The target was a bacterial acetyltransferase of the GNAT family.

Target sequence: MNYTLTTIRDSPHLRAQLGPLDNEGWPPFMTNDPVADKHWPFLCETLPQYQLMLSNKENQVIAAGYTVPLYWDGTIEGLPESWEDALIQGTTPHQNRKPNTLSALAIVIRPSFRGQKLSTQIVQGMRALAQHYGYTSLIAPVRPSLKSRYPLIPMEDYIRWTREDGLPFDPWMRVHARLGARILKVAPRSMVIPGTVQDWERWSGMKLPQSGAYIIPEALVPLELSHERNEGIYIEPNVWMQHQIS

Starting nanobody (VHH), numbered sequentially along the chain, as is the target: QVQLQESGGGLVQAGSSLRLACAATGSISSFILVGWYRQAPGKQRGMVAIILRYDYTFYADSVKGRFTISRDNAKNTVYLQMNSLKPEDTATYYCHALDTTTTGGRLRLRDYWGQGTQVTVSS

Predicted complex (target, then binder):
Amino acid sequence: MNYTLTTIRDSPHLRAQLGPLDNEGWPPFMTNDPVADKHWPFLCETLPQYQLMLSNKENQVIAAGYTVPLYWDGTIEGLPESWEDALIQGTTPHQNRKPNTLSALAIVIRPSFRGQKLSTQIVQGMRALAQHYGYTSLIAPVRPSLKSRYPLIPMEDYIRWTREDGLPFDPWMRVHARLGARILKVAPRSMVIPGTVQDWERWSGMKLPQSGAYIIPEALVPLELSHERNEGIYIEPNVWMQHQIS
Amino acid sequence: QVQLQESGGGLVQAGSSLRLACAATGSISSFILVGWYRQAPGKQRGMVAIILRYDYTFYADSVKGRFTISRDNAKNTVYLQMNSLKPEDTATYYCHALDTTTTGGRLRLRDYWGQGTQVTVSS
């Protein structure tokens, strides 16, 4: 199958397909991150050259890759604290700092096209994009693909799980590792998603009749719910991984 | 109207211990998370330690095994016990809290920051 890799800047006529694609590509609670609500609209508007799309011969967008440029000093201490921080840094002007690093933010695959290694193609596209702009690194706050099956295992422990060949246990982390990325650190509060009890019942498809910790479909860690406060709080950890570009 | 006030900073020799305290005017047990951040001259402010509503804790790699975050809900105070201090720990330490708020009938997040306390570790 021949798919075309392009950007919003180069193929603006495809941009309108991204909204529907994003809605299909994420768990319902993930699209309700307040930081994303505030900053995501500027991503495609102000940074169209950094947003990748794969299209088929029918001009259907089947996958997208979202990135931001930012400055990084190359140290673990200097990494963005979180996915949310990377989004804010990339969409907010920085005084006196020329970008030298590309940060991945998201890869979304149309459900009917999953299983064709399109995520790997998008990562390779992001690496090429970083090289095109002369950046030294591509960093990614990786959402490990099987972590939701082990929601009670701390992320710091989960990332140390390996296969006999020494590669990460997690398939998505392993794809990054095979492309040359290395694990840098866990970002323990990468996204914070608040909602009422009713919001969380709607987003999860579950009845949540008492306060406590819940295992929610596709969540990497438990949801903490309080009926007294009428709120559920989900704090997602991610894993910073680095691809060396130059 | 949440206010955070840090105390316990100072000048110490390498290898010494300090205990920082952050007193809050609201109920500290209701915050989504409370934590300590630090900023050295010329660097970005970075996370040192956080404690979540159910006492899950997370630490920066540079302080693991040396620093311990804890809280006393009865005193509305969060502590950072800092052992085996190094010159690299020299920074202004800030207390941070995250909680929910309602804006326009919608549930939102609100950050609260203290004014900071200086820790200086001499070699």

All structures and effects on binding described here were predicted by computation, and none was measured.

## Variant 1: R53N and L107E

With R53N in CDR2 and L107E in CDR3, the nanobody ranked far lower than the starting design, which served as the template. Binder Arg53 had formed a salt bridge with target Glu231, despite lying near the like-charged Arg229. Binder Leu107 had rested against target Pro194, Gly195 and Glu231. The variant could not be placed reliably on the target. Removing the bridge and bringing a carboxylate close to Glu231 may both have been costly, but their effects were not separated.

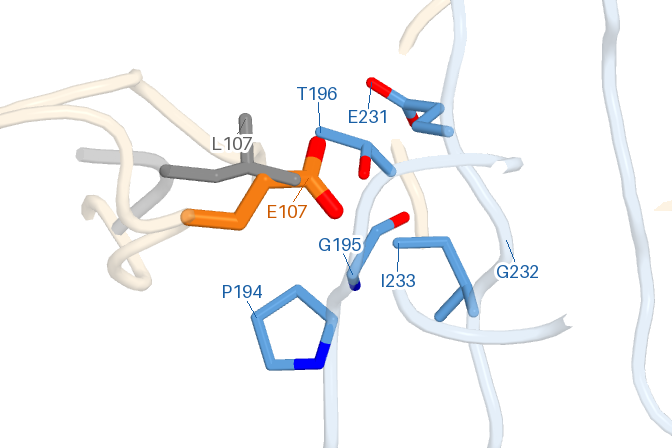
L107E laid onto the template's pose near target Pro194, Gly195 and Glu231, with the old side chain gray, the new one orange and target residues blue. Throughout, dashed lines are the polar contacts of just the one model drawn; only those that persist from model to model count as bonds in the text.

## Variant 2: I50R and R53Q

The CDR2 pair I50R and R53Q left the ranking essentially unchanged. In the template, binder Ile50 lay against target Arg189. The variant adopted a different pose, in which binder Arg50 took over the salt bridge to target Glu231, while binder Gln53 hydrogen-bonded to target Glu84 and touched Val192. These contacts may have compensated for those lost, but neither mutation was kept.

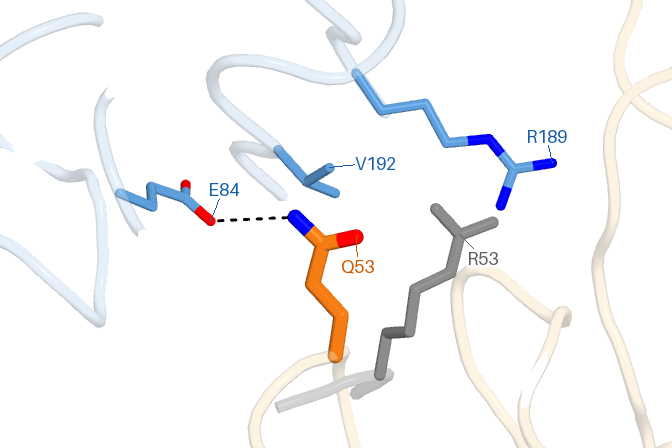
R53Q near target Glu84, Arg189 and Val192, with the old binder laid onto the new pose.

## Variant 3: L98D

L98D, in CDR3, ranked far below the template. Binder Leu98 had made a hydrophobic contact with target Val192, and with aspartate in its place no dependable binding mode emerged. A short, charged side chain was probably a poor partner for valine, which offers nothing to replace the water that a carboxylate loses on burial.

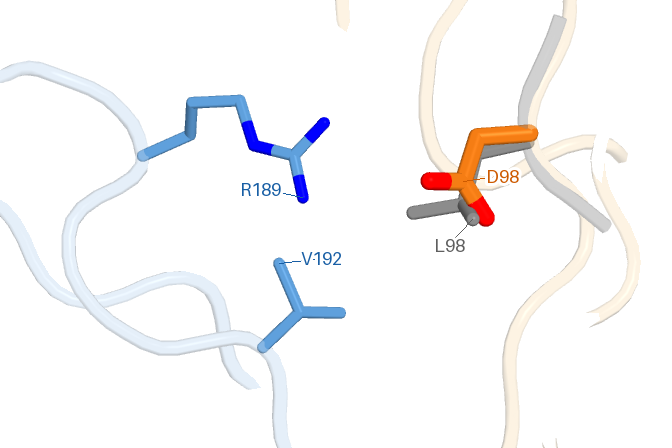
L98D laid onto the template's pose beside target Arg189 and Val192.

## Variant 4: L107I and L109Y

Combining L107I and L109Y in CDR3 gave a much lower rank. Binder Leu109 had contacted target Val192 and Pro194, adjoining the surface covered by binder Leu107. The variant's position on the target was uncertain. Isoleucine branches closer to the backbone than leucine, and tyrosine adds bulk and a hydroxyl group, so either could have disturbed the fit.

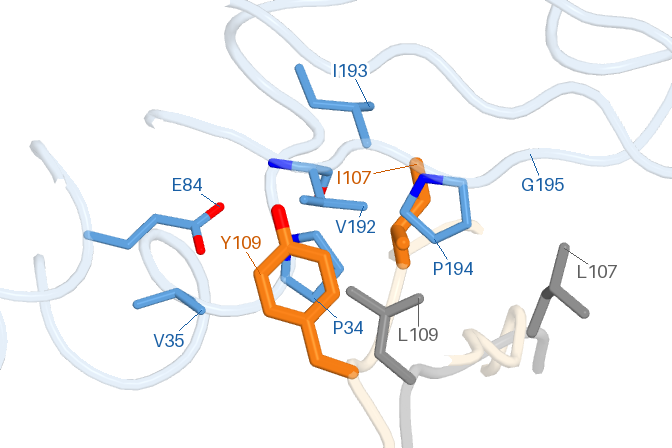
L107I and L109Y laid onto the template's pose near target Val192, Pro194 and Gly195.

## Variant 5: L33V and F58L

The variant carrying L33V in CDR1 and F58L in CDR2 ranked about level with the template. Originally, binder Leu33 met target Arg189 and binder Phe58 met target Pro188. The smaller side chains came with a different pose, in which binder Val33 only grazed target Ile233 and binder Leu58 lay against target Pro34. The tie therefore did not show that these residues would suit the original pose, and the template was retained.

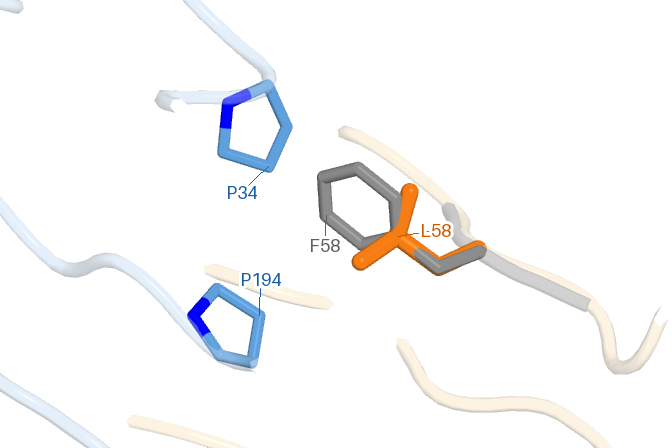
F58L near target Pro34 and Pro194, with the old binder laid onto the new pose.

## Variant 6: L33I and L109F

L33I together with L109F ranked neither appreciably higher nor lower. The nanobody again settled differently: binder Ile33 contacted target Ile233 instead of Arg189, and binder Phe109 met target Glu224 and Ile235 instead of Val192 and Pro194. Both side chains thus found hydrophobic partners, apparently an even exchange. Neither mutation was carried forward.

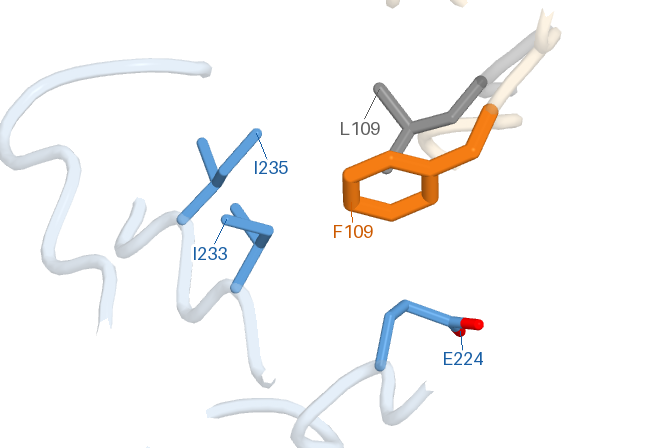
L109F near target Glu224, Ile233 and Ile235, with the old binder laid onto the new pose.

## Variant 7: Y54R

The CDR2 mutation Y54R lowered the rank sharply. Binder Tyr54 had leaned against target Glu224, where arginine might in principle have formed a salt bridge, yet the prediction yielded no convincing complex. The earlier contact did not explain this result. One possibility was that a long, positive side chain fitted poorly next to binder Arg53, itself already close to target Arg229.

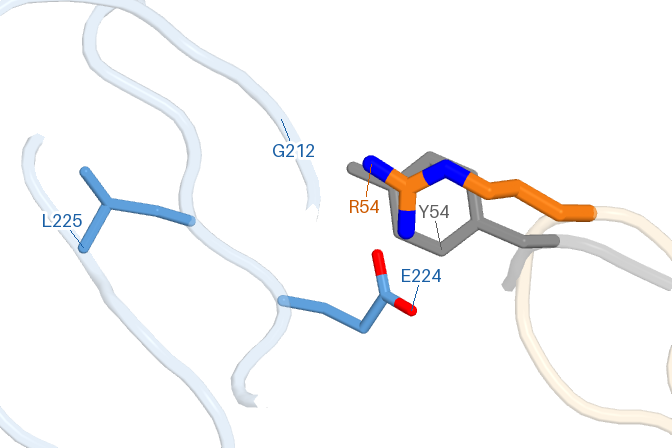
Y54R laid onto the template's pose near target Gly212, Glu224 and Leu225.

## Variant 8: L107G

On its own, L107G ranked far lower than the template. Glycine removed the side chain that had covered target Pro194, Gly195 and Glu231, and the pose became unreliable. Lost packing, perhaps with added flexibility in CDR3, was the likely cause. This single mutation showed that position 107 mattered, in keeping with variants 1 and 4.

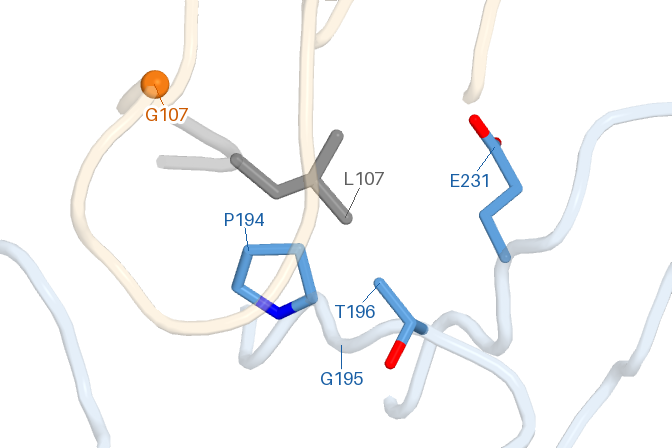
L107G laid onto the template's pose near target Pro194, Gly195, Thr196 and Glu231.

## Variant 9: L52F and Y59H

Introducing L52F and Y59H into CDR2 produced a variant that ranked far higher, and it became the template. Binder Phe52 contacted target Ile235, as leucine had, while binder residue 59 had no consistent target contact as either tyrosine or histidine. In the framework, binder Arg38 gained a contact with target Glu77, and binder Gln44 settled against target Tyr71 and hydrogen-bonded to its backbone. Binder Thr100 lost its hydrogen bond to target Arg229.

The aromatic ring may have filled the space beside target Ile235 better and helped seat the framework. However, an indirect effect of His59 could not be excluded, so the gain belonged to the pair.

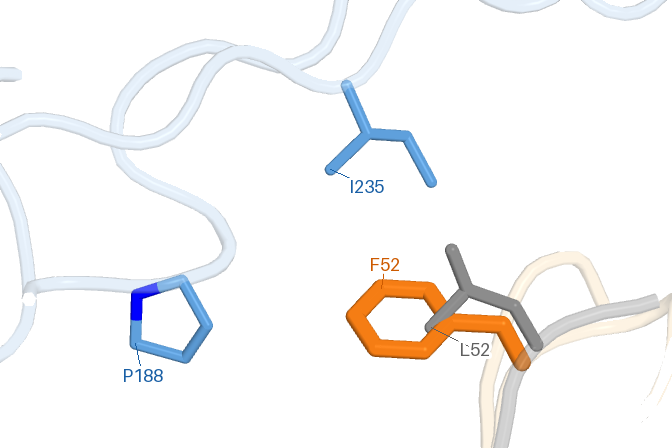
L52F beside target Pro188 and Ile235.

## Variant 10: F58M

F58M fell far below the new template in rank. Binder Phe58 had spanned target Glu156, Val186 and Pro188, whereas the methionine variant lacked a well-defined placement. A flat, rigid ring probably suited this surface better than a flexible chain. Consistent with this, the leucine in variant 5 had been accompanied by a change of pose.

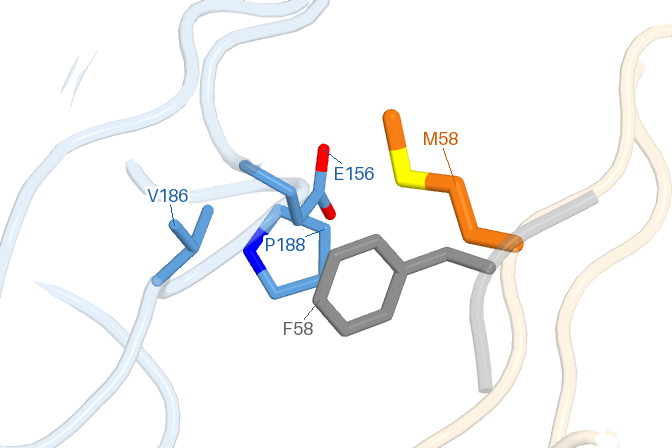
F58M near target Glu156, Val186 and Pro188.

## Variant 11: L98K and L107N

The CDR3 double mutant L98K and L107N ranked much lower. In the template, binder Leu98 touched target Val192, and binder Leu107 touched target Pro194 and Gly195. With a charged and a polar residue in their places, no trustworthy pose was obtained. Their shares of the loss were unknown, but the result agreed with a preference for leucine along this largely nonpolar stretch.

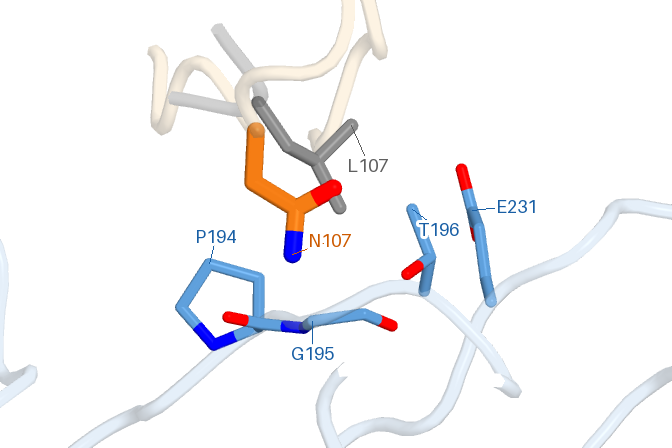
L107N laid onto the template's pose near target Pro194, Gly195, Thr196 and Glu231.

## Variant 12: S30Q and F52W

S30Q in CDR1, paired with F52W, ranked lower than the template and was not kept. Binder residue 30 only brushed target Arg229, whether serine or glutamine. Binder Trp52 retained the contact with target Ile235 and also reached Pro188. Elsewhere, binder Tyr56 gained a hydrogen bond to target Glu224, and binder Leu107 a contact with target Thr196. These additions did not account for the decline. Tryptophan may have been too large for a comfortable fit, although it was not tested alone.

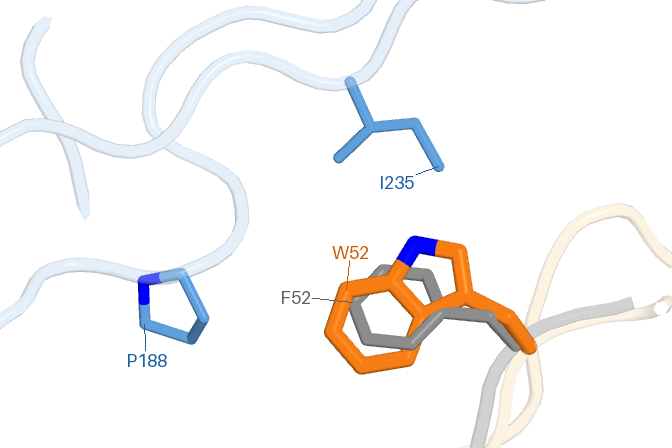
F52W beside target Pro188 and Ile235.

## Variant 13: L98F

A large drop in rank followed L98F. The nanobody took up another pose, with binder Phe98 against target Ile233 and Ile235 rather than Val192. Together with the aspartate and lysine variants, this suggested that the site beside target Val192 required leucine's size and shape as well as its hydrophobicity.

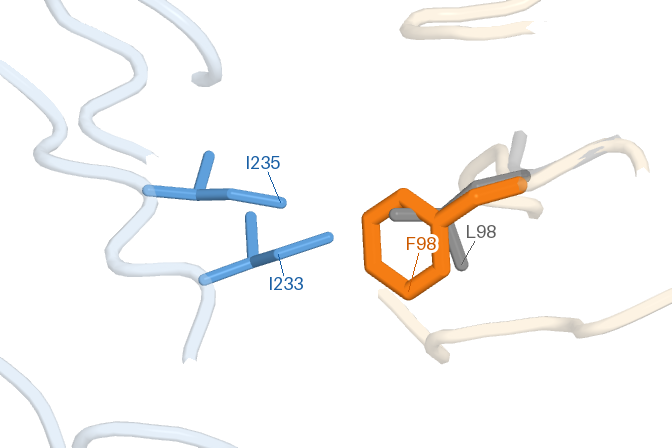
L98F near target Ile233 and Ile235, with the old binder laid onto the new pose.

## Variant 14: I32N

I32N, in CDR1, ranked far lower. Binder Ile32 had lain against target Ile233, and the asparagine variant could not be positioned with any certainty. Although similar in size, asparagine presents a polar amide, which probably could not replace the nonpolar contact between the isoleucines.

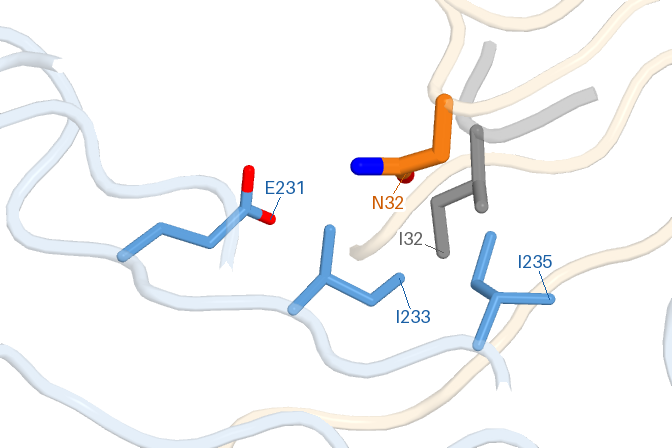
I32N near target Glu231, Ile233 and Ile235.

## Variant 15: Y54T

With Y54T, the nanobody ranked higher than the template, and the mutation was kept. Binder Thr54 preserved the contact that tyrosine had made with target Glu224. Binder Phe52 now also reached target Pro188, and binder Leu107 traded target Pro194 for Thr196, while binder Arg38 no longer packed closely against target Glu77. A compact, neutral residue may have let CDR2 settle more favorably than tyrosine or the long arginine of variant 7.

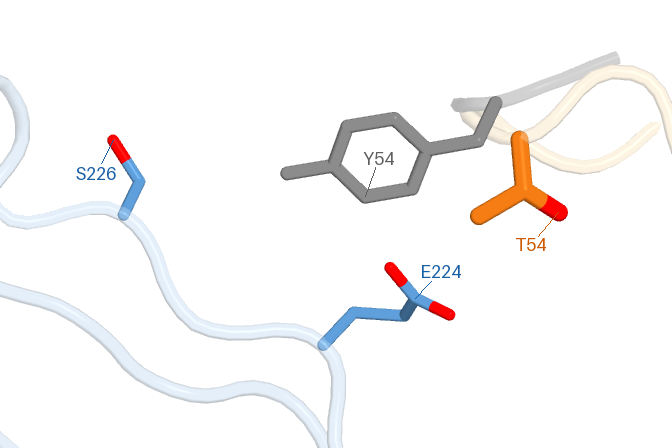
Y54T beside target Glu224 and Ser226.

## Final design and the target's preferences

Variant 15 was the best design overall. It carried L52F, Y54T and Y59H, ranked far higher than the start, and had a confidently predicted interface.

Final sequence: QVQLQESGGGLVQAGSSLRLACAATGSISSFILVGWYRQAPGKQRGMVAIIFRTDYTFHADSVKGRFTISRDNAKNTVYLQMNSLKPEDTATYYCHALDTTTTGGRLRLRDYWGQGTQVTVSS

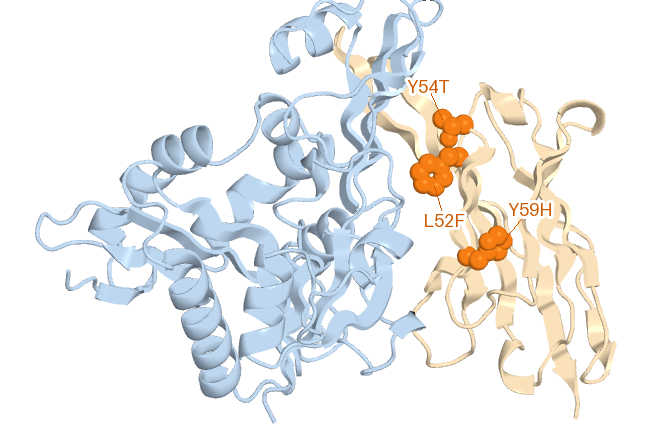
The final complex, with the target pale blue, the binder pale orange and side chains that differ from the start shown as orange spheres.

The predictions favored a binder that covered the target's nonpolar strand residues with closely fitting side chains. In CDR3, this meant Leu98 against target Val192, Leu107 against target Gly195, Thr196 and Glu231, and Leu109 against target Val192 and Pro194. In CDR1, Ile32 covered target Ile233 and Ile235. CDR2 was best served by Phe58 over target Val186 and Pro188, a small, neutral Thr54 beside target Glu224, and Phe52 between target Pro188 and Ile235, though Phe52 was introduced only together with His59.

Polar contacts completed the modelled interface. Binder Arg53 and Thr100 engaged target Glu231, and binder Tyr56 hydrogen-bonded to target Glu156. Framework residues Tyr37, Arg38 and Gln44 bonded to target Glu81, Glu77 and the Tyr71 backbone, respectively. None of these was tested individually.

The predictions argued against polar or charged residues at binder positions 32, 98 and 107, phenylalanine at 98, glycine at 107, methionine at 58, arginine at 54 and, less certainly, tryptophan at 52. Overall, they favored matching each site's shape over simply adding bulk or opposite charge.